# Antibody Fv design against a Deferribacterales nuclear transport factor 2 family protein

Target sequence: MMTPKQIIEHRARLYTEKNGGGVYDLYSENSDLKRFFTDIESFCVRFSEITGESSHAGLNIVKELVKGKLAEVTFIEYFSKEDKILSFFSRSRLILEEGRWRILREEREMSIK

Starting Fv, numbered sequentially along each chain: VH: QVQLVQSGAEVKKPGSSVKVSCKASGGTDKDALYSWVRQAPGQGLEWMGWILQFNGKTNYAQKFQGRVIITADESSNTAYMELNSLKSEDTAVYYCAKREGSNFLPLFLVFEYEKLIWGQGTMVTVSS VL: DIVLTQTPLSLPVSLGDQASISCRSSQSELDSFEDNDLHWYLQKPGQSPKLLIYKTSKRASGVPDRFSGSGSGTDFTLKISRVEAEDLGVYFCSQDDGGPGLTFGAGTKLELK

Predicted complex (target, then binder):
Amino acid sequence: MMTPKQIIEHRARLYTEKNGGGVYDLYSENSDLKRFFTDIESFCVRFSEITGESSHAGLNIVKELVKGKLAEVTFIEYFSKEDKILSFFSRSRLILEEGRWRILREEREMSIK
Amino acid sequence: QVQLVQSGAEVKKPGSSVKVSCKASGGTDKDALYSWVRQAPGQGLEWMGWILQFNGKTNYAQKFQGRVIITADESSNTAYMELNSLKSEDTAVYYCAKREGSNFLPLFLVFEYEKLIWGQGTMVTVSS
Amino acid sequence: DIVLTQTPLSLPVSLGDQASISCRSSQSELDSFEDNDLHWYLQKPGQSPKLLIYKTSKRASGVPDRFSGSGSGTDFTLKISRVEAEDLGVYFCSQDDGGPGLTFGAGTKLELK
């Protein structure tokens, strides 16, 4: 079973592999993402468009907190687009469902260096 | 700078329908979220629902489920709210509000809270 | 669904007074993780609402520093250090979590004595 930190690290690999279906499956059915994208095929089409214009460029886990069935991972994630590196200070909340950590909600703030 | 311009005031009879438009100018964000909120005279703000422009996904407040239809037309950059079976209690100012995405949907759902833009409001009066 | 309870519903003031408005959320955000999704709006007569404070304590662009927000968990406060005439109107707290959209409190009318 992956830890909350390992879920975020795995998602970064899935971004690099351009595996939209894999990314979608990391999210809880009650997540904000799945409330907006209830159709995995439409999610994957949009995912492919974005990952065709940008590449995952790095991940730095800052903090992991676990309390019972809830967790929060704070991290900085980098994407390259049009020869620029964009960084996002991020906070993901995860919930333990049927023995698996799933992403429930996320906040990100873009920072440019 | 994004601006939202709503259609003009309307006077309606009970039992009829109204469709309010909300045209966005200046923005190019395909990942926008449009919300509809109303305010009866002298009362507070009441959320009606939202639509995600990209895929047309809607979410309606339970009170309006079955009576409200929210749509968006990407080509004209316009959102619409239609409220059916109007009653005198539906007399209100109807607002649209747009929250722009980060241009990274669906990698992650980030909406720019500072850039929540409101339309000017549309008065809908329901009277016999 | 989230219910936001504002107190007071009416707040008579003199210009120059300090004002404090409370908002309580029926849905506890996770106290083990700082939650910053509570927002404050001002609506002046005949106008649409204007964002003042987002994510509990962040001032929106152009908002004077006499406005401050604080709170955590279920209890949030908006303070105005010195009320000016342009501050009169109705203040709404608002919360979203991706699902219910823009949930609003009933409002607090800031008015002259």
């Amino acid at each position: 079973m992956m830890t909350p930190k390992q879920i975020i690290e795995h998602r970064a690999r899935l971004y690099t592999e351009k595996n939209g279906g894999g990314v979608y499956d990391l999210y809880s059915e009650n997540s904000d993402l799945k409330r907006f994208f209830t159709d995995i095929e439409s999610f994957c089409v949009r995912f492919s468009e974005i990952t065709g214009e940008s590449s995952h460029a790095g991940l730095n886990i800052v903090k992991e907190l676990v309390k019972g069935k809830l967790a929060e991972v704070t991290f900085i994630e980098y994407f390259s687009k049009e020869d620029k590196i964009l960084s996002f200070f991020s906070r993901s909340r995860l919930i333990l469902e049927e023995g698996r950590w799933r992403i429930l909600r996320e906040e990100r703030e873009m920072s440019i260096k | 700078q994004v601006q939202l311009v709503q259609s003009g005031a309307e006077v309606k009879k009970p039992g009829s329908s109204v469709k309010v438009s909300c045209k966005a100018s200046g923005g190019t964000d395909k990942d926008a979220l449009y919300s509809w909120v109303r305010q009866a005279p002298g009362q507070g703000l009441e959320w009606m629902g939202w639509i995600l422009q990209f895929n047309g996904k809607t979410n309606y407040a339970q009170k309006f489920q079955g009576r409200v239809i929210i749509t968006a037309d990407e080509s004209s950059n316009t959102a619409y709210m239609e409220l059916n079976s109007l009653k005198s209690e539906d007399t209100a100012v109807y607002y649209c509000a747009k929250r722009e995405g980060s241009n990274f949907l669906p990698l992650f759902l980030v909406f720019e809270y500072e850039k929540l833009i409101w339309g000017q409001g549309t008065m809908v009066t329901v009277s016999s | 669904d989230i219910v936001l309870t504002q107190t007071p519903l009416s707040l008579p003031v003199s210009l120059g007074d300090q004002a404090s408005i409370s908002c309580r959320s029926s849905q506890s955000e996770l106290d083990s993780f700082e939650d910053n999704d509570l927002h404050w709006y001002l609506q002046k007569p005949g106008q649409s609402p204007k964002l003042l404070i987002y994510k509990t304590s962040k001032r929106a662009s152009g908002v004077p520093d006499r406005f401050s927000g604080s709170g955590s968990g279920t209890d949030f406060t908006l303070k105005i250090s010195r009320v000016e005439a342009e501050d009169l109107g109705v203040y709404f707290c608002s919360q979203d979590d991706g699902g219910p959209g823009l949930t609003f409190g009933a409002g607090t009318k800031l008015e002259l004595k």

All structures and effects on binding described here are computed predictions, not measurements.

## CDR-H2 and neighboring loops

The first variant combines heavy-chain Phe54 to Tyr and Lys57 to Asn with light-chain Gly98 to Leu, and is predicted to improve binding. Tyr54 keeps the ring's contacts with target Phe37 and Arg46 and adds a hydrogen bond to Glu49. Where the old residues only grazed the target, Asn57 hydrogen-bonds to its Phe36 backbone, and Leu98 meets its Leu104 and makes a backbone hydrogen bond to its Arg35. Any of these may contribute, and the variant becomes the template for further mutations.

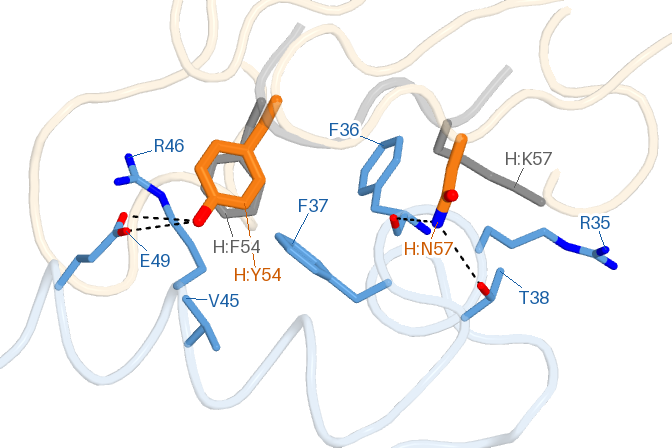
Heavy-chain Phe54 to Tyr and Lys57 to Asn, with old side chains gray, new ones orange, and target residues including Phe36, Arg46 and Glu49 blue. Only one of the repeated predictions is pictured each time, with dashes for its possible hydrogen bonds; the text follows the consensus of the predictions, so the two can differ.

Heavy-chain Leu52 to Ser with Val110 to Ala is strongly disfavored by the calculation. Leu52 reaches target Phe36 and Phe37, whereas Ser52 reaches only Phe36, and Ala110 still touches target Arg108. A small polar side chain probably covers the aromatic pair poorly, though the two mutations are not separated.

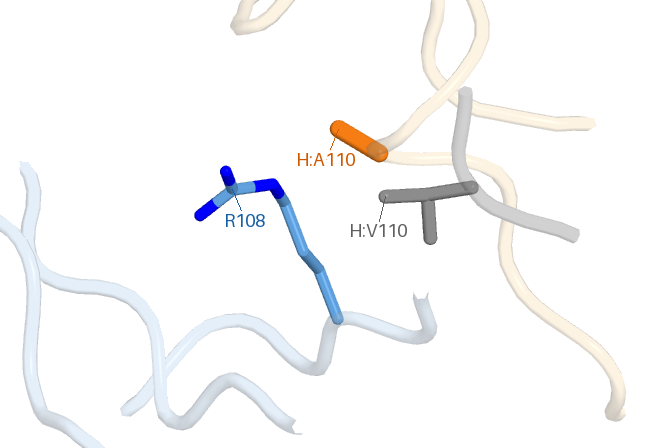
Heavy-chain Val110 to Ala beside target Arg108.

## CDR-H3 and CDR-L1

For heavy-chain Asn55 to Ile, Phe104 to Leu and Pro106 to Thr with light-chain Ser32 to Glu, the predicted effect is negative. Ile55 trades a hydrogen bond to the target Phe36 backbone for contact with Phe37, and binder residue 104 moves from target Lys81 and Leu86 to Ile50. Broader packing by Thr106 and a salt bridge from Glu32 to target Lys67 apparently do not compensate.

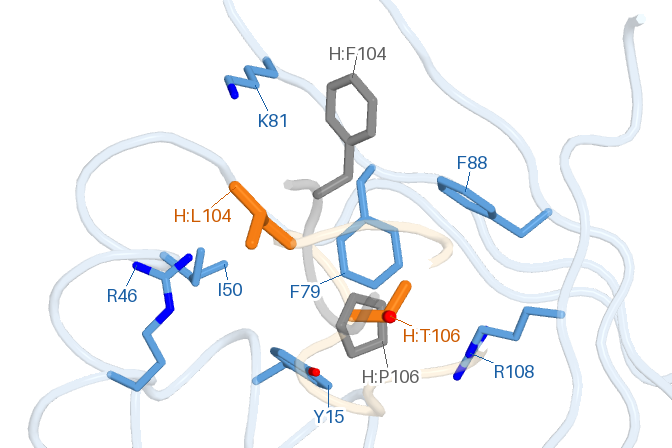
Heavy-chain Phe104 to Leu and Pro106 to Thr among target Ile50, Phe79, Lys81 and Phe88.

A variant with heavy-chain Asn57 to Asp and Phe104 to Met, plus light-chain Phe33 to Gln and Leu98 to Ala, is far less likely to bind, by the model. It cannot be placed reliably on the target, so its contacts are unknown. In the template, all four positions engage the target, notably light-chain Phe33, which lies against target Leu65, Leu70, Ala71 and Glu72. Polar glutamine may suit that largely nonpolar patch poorly.

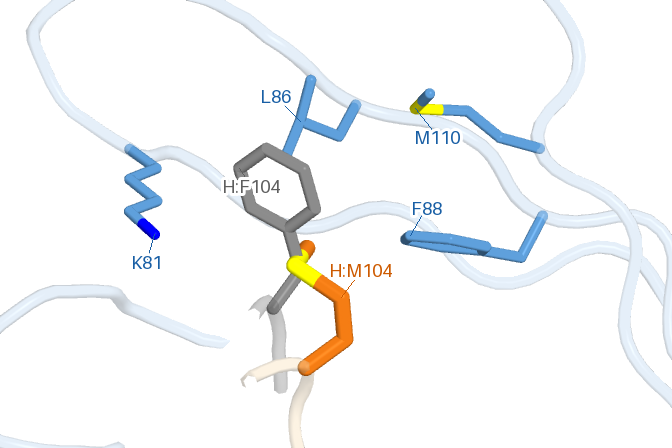
Heavy-chain Phe104 to Met with target Lys81, Leu86 and Phe88.

## Around target Arg35, Phe36 and Phe37

Heavy-chain Trp50 to Tyr with light-chain Leu98 to Thr is predicted to impair binding. Tyr50 keeps target Phe36 but loses Arg35, while Thr98 gives up both the backbone hydrogen bond to target Arg35 and the contact with Leu104. The smaller side chains seem to cover this edge less well, and the template stays unchanged.

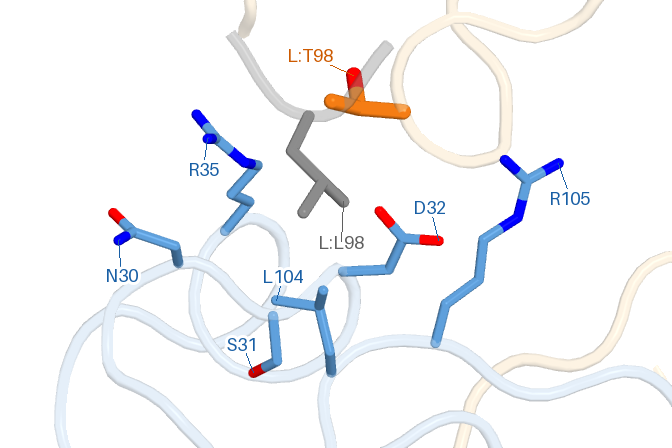
Light-chain Leu98 to Thr near target Asp32, Arg35 and Leu104.

Heavy-chain Leu52 to Phe, on its own, is favored by the calculation. Both side chains contact target Phe36 and Phe37, so the gain probably reflects a better fit to the same partners: a broad aromatic ring can pack closely against two other rings. Phe52 joins the template.

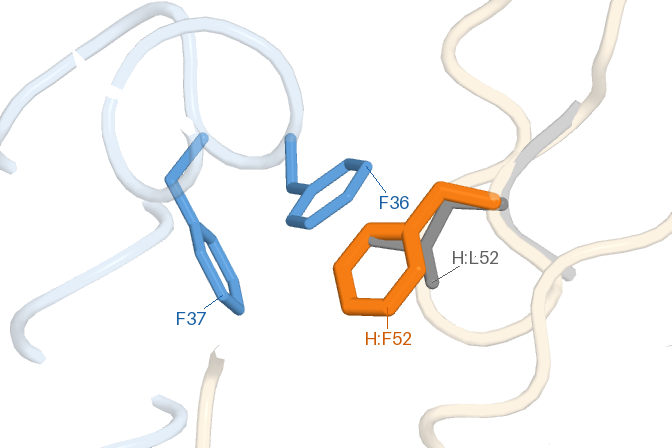
Heavy-chain Leu52 to Phe against target Phe36 and Phe37.

## The heavy-chain loops and the target's helices

Heavy-chain Asn55 to Val with Leu105 to Met leaves predicted binding about the same. Val55 exchanges the hydrogen bond to the target Phe36 backbone for contact with Phe37. Residue 105 shifts from target Phe79 and Phe88 to Tyr15, Phe47 and Ile50, while heavy-chain Leu107 loses Tyr15 and Phe47. One nonpolar residue appears to stand in for another, and neither mutation is kept.

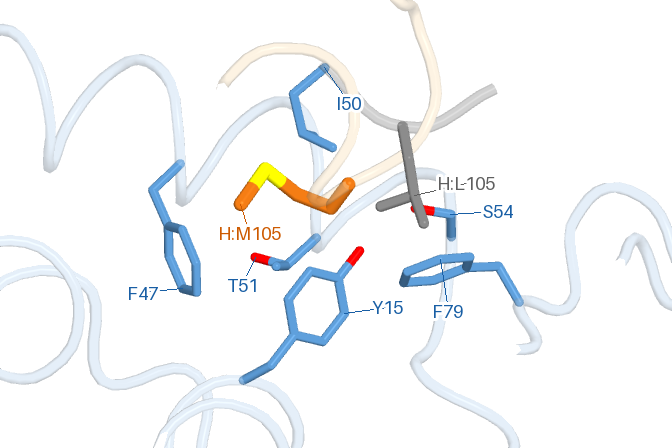
Heavy-chain Leu105 to Met near target Tyr15, Phe47 and Ile50, with the old binder overlaid on the new pose.

The calculation is essentially indifferent to heavy-chain Pro106 to Trp with light-chain Ser32 to Gln. Pro106 rests on target Arg46 and Ile50, whereas Trp106 only brushes Ile50, and light-chain residue 32 skims target Leu70 either way. The contacts do not explain why the lost packing costs so little. The template stands.

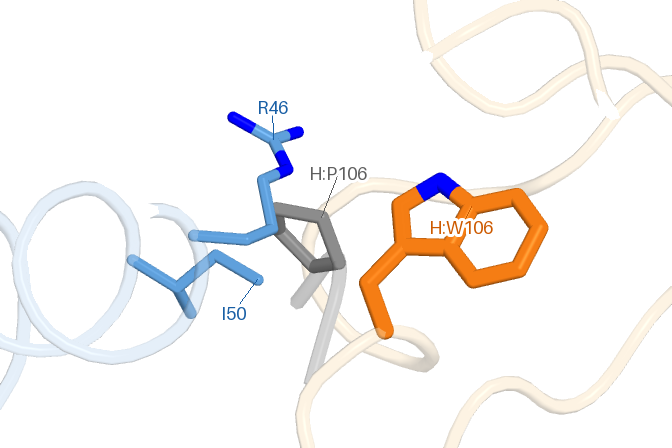
Heavy-chain Pro106 to Trp beside target Arg46 and Ile50.

With heavy-chain Leu33 to Ile and Phe111 to Ser, the Fv is more likely to bind, by the model. Ile33 stays on target Phe36, while Ser111 leaves it and only grazes Arg108. Elsewhere, light-chain Asp97 gains a salt bridge to target Arg105, and light-chain Leu98 meets target Asp32. Removing a bulky ring may let neighboring loops settle, but neither mutation is tested alone. Both are carried forward.

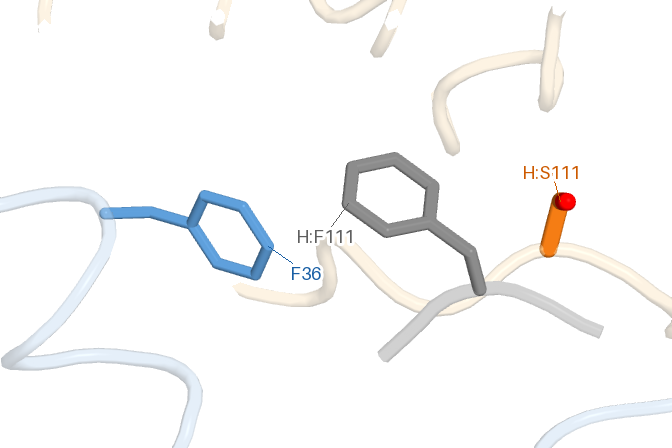
Heavy-chain Phe111 to Ser near target Phe36.

Together, heavy-chain Asp31 to Ile, Asn55 to Leu and Pro106 to Ala have a negative predicted effect. Ile31 touches target Arg46 without the former salt bridge, and Leu55 replaces the hydrogen bond to target Phe36 with packing against Phe37 and Ser42. Ala106 swaps packing on target Tyr15 and Ile50 for a backbone hydrogen bond to Tyr15. Lost charge pairing is a plausible cost, since the bridge from light-chain Asp97 to target Arg105 also disappears.

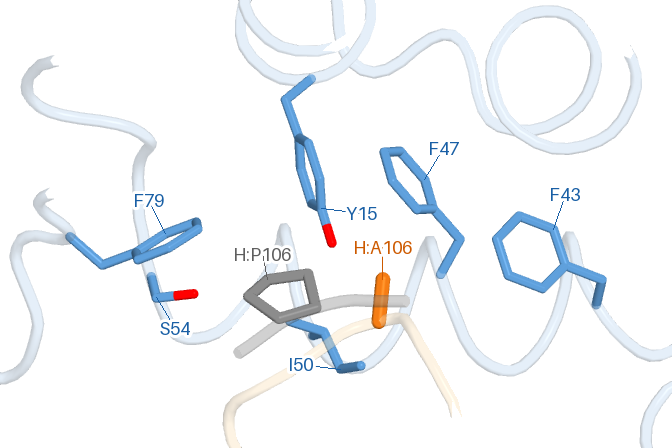
Heavy-chain Pro106 to Ala among target Tyr15, Phe47 and Ile50.

Reverting heavy-chain Tyr54 to Phe has a roughly neutral predicted effect. The ring still lies on target Phe37 and Arg46 but loses its hydrogen bond to Glu49, while heavy-chain Asn55 gains one to target Ser42. The hydroxyl therefore seems dispensable here, although the template retains Tyr54.

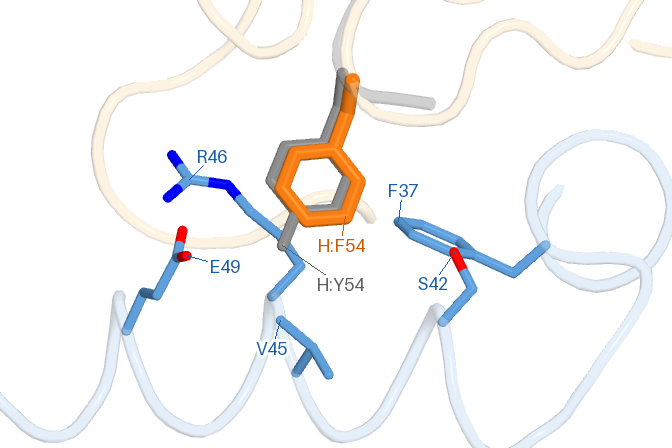
Heavy-chain Tyr54 to Phe with target Phe37, Arg46 and Glu49.

## The target strand from Arg105 to Arg108 and its surroundings

The calculation disfavors heavy-chain Trp50 to Leu and Leu109 to Ser combined with light-chain Lys55 to Glu. Leu50 still meets target Phe36, and residue 109 goes from no stable contact to a marginal one. Light-chain Glu55 turns a salt bridge with target Glu107 into a close pair of negative charges, a likely penalty, though shrinking Trp50 may also count.

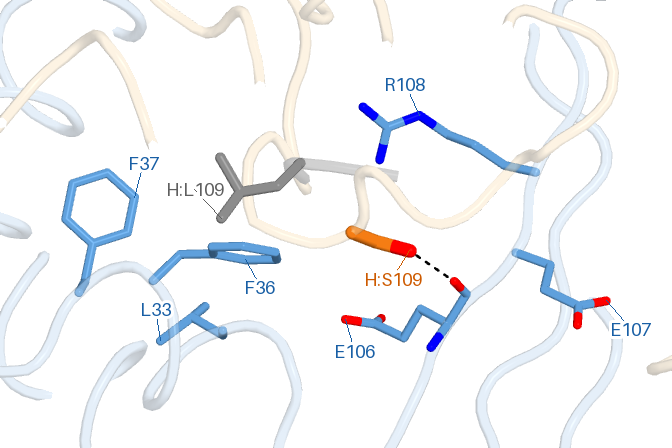
Heavy-chain Leu109 to Ser beside target Glu106, Glu107 and Arg108.

Heavy-chain Asn55 to Ser and Phe108 to Glu, with light-chain Gly99 to Asp, are predicted to impair binding. Ser55 preserves the hydrogen bond to target Phe36. Glu108 loses the ring's light contacts with target Phe79 and Arg108, and Asp99 trades a backbone hydrogen bond to target Asp32 for a salt bridge with Arg35. The new bridge may not offset placing a charge in a largely nonpolar stretch of CDR-H3.

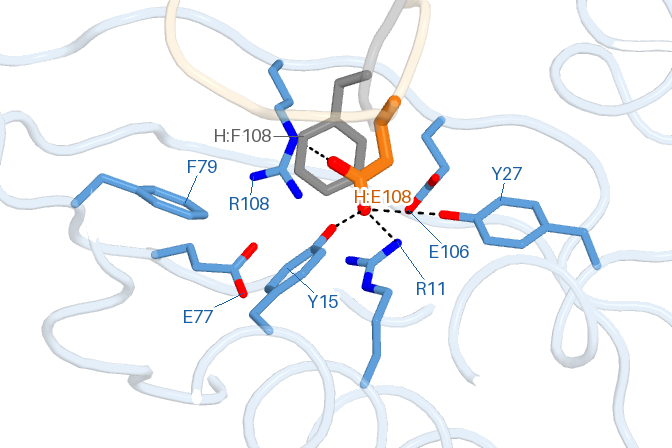
Heavy-chain Phe108 to Glu near target Phe79, Glu106 and Arg108.

For heavy-chain Leu109 to Ala and Val110 to Ile with light-chain Asp97 to Gly and Pro100 to Phe, the predicted effect is positive. Unlike the leucine, Ala109 settles against target Glu106 and Glu107. Where Val110 touched target Glu107, Ile110 forms backbone-to-backbone hydrogen bonds with Glu106 and Arg108. Gly97 loses the salt bridge to target Arg105 but keeps its backbone hydrogen bond, and Phe100 takes over the proline's contact with target Arg35. The strand-like pairing may explain the gain, though no mutation is isolated. All four enter the template.

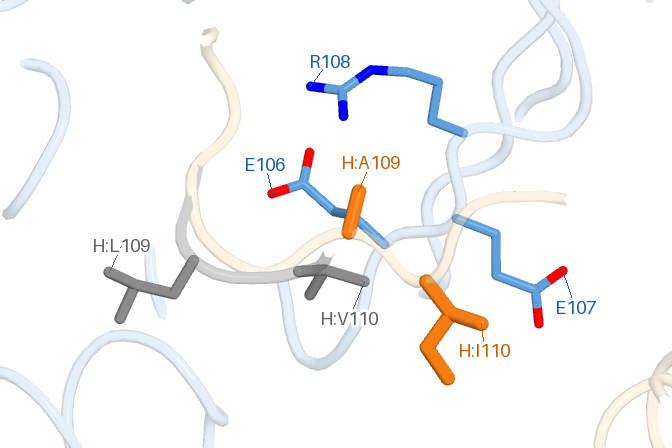
Heavy-chain Leu109 to Ala and Val110 to Ile along target Glu106, Glu107 and Arg108, with the old binder overlaid on the new pose.

Heavy-chain Asn103 to Trp with light-chain Asp35 to Tyr is about as likely to bind as the template, by the model. Both original residues are peripheral. Trp103 finds no lasting partner, while Tyr35 hydrogen-bonds to target Arg105 and light-chain Asp31 pairs with target Arg93. Lost CDR-H3 contacts with target Ser54 and Leu33 may cancel these gains, and neither mutation is adopted.

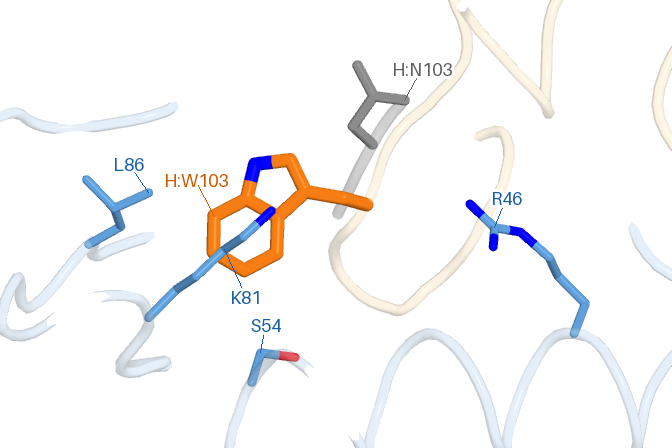
Heavy-chain Asn103 to Trp with target Arg46, Ser54, Lys81 and Leu86.

## The whole interface

The best design carries heavy-chain Ile33, Phe52, Tyr54, Asn57, Ala109, Ile110 and Ser111, with light-chain Gly97, Leu98 and Phe100. The calculation strongly favors it over the starting Fv and predicts its interface with confidence.

Final sequence: VH: QVQLVQSGAEVKKPGSSVKVSCKASGGTDKDAIYSWVRQAPGQGLEWMGWIFQYNGNTNYAQKFQGRVIITADESSNTAYMELNSLKSEDTAVYYCAKREGSNFLPLFAISEYEKLIWGQGTMVTVSS VL: DIVLTQTPLSLPVSLGDQASISCRSSQSELDSFEDNDLHWYLQKPGQSPKLLIYKTSKRASGVPDRFSGSGSGTDFTLKISRVEAEDLGVYFCSQDGLGFGLTFGAGTKLELK

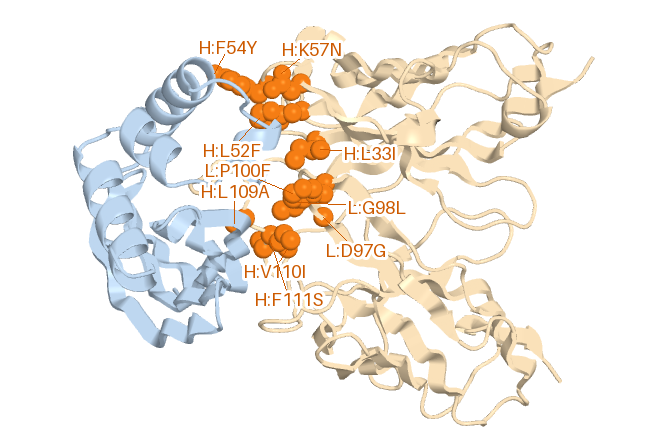
The final complex, with the target pale blue, the binder pale orange and side chains that differ from the start as orange spheres.

The predictions favor large nonpolar side chains over target Phe36 and Phe37. Heavy-chain Phe52 has the clearest support, and Ile33, Trp50, Phe108 and either Tyr or Phe at 54 complete the cover. At the rim, heavy-chain Asn55 and Asn57 hydrogen-bond to the target backbone, although the Asn55 bond can be lost without a clear penalty.

In the best model, heavy-chain Phe104 sits against target Phe79, Leu86 and Phe88, and heavy-chain Leu105 against target Tyr15, Phe47 and Ile50. CDR-H3 contacts shift between models, so the loop's nonpolar character is a safer guide than its exact pairings. Along the target strand, the favored arrangement has a small heavy-chain Ala109 beside a backbone-paired Ile110. The light chain contributes an aromatic Phe33 near target Leu65 and Leu70, and an aliphatic Leu98 against target Asp32 and Arg105.

Complementary charges surround this core: heavy-chain Asp31 with target Arg46, light-chain Asp37 with target Arg93, and light-chain Lys55 with target Glu107. The predictions argue against removing the charge at heavy-chain 31, reversing it at light-chain 55, or adding one at heavy-chain 108. They also disfavor smaller side chains at heavy-chain 50, 52 and 104 and light-chain 33 and 98. These cautions come mostly from combined mutations, so each position's share remains uncertain.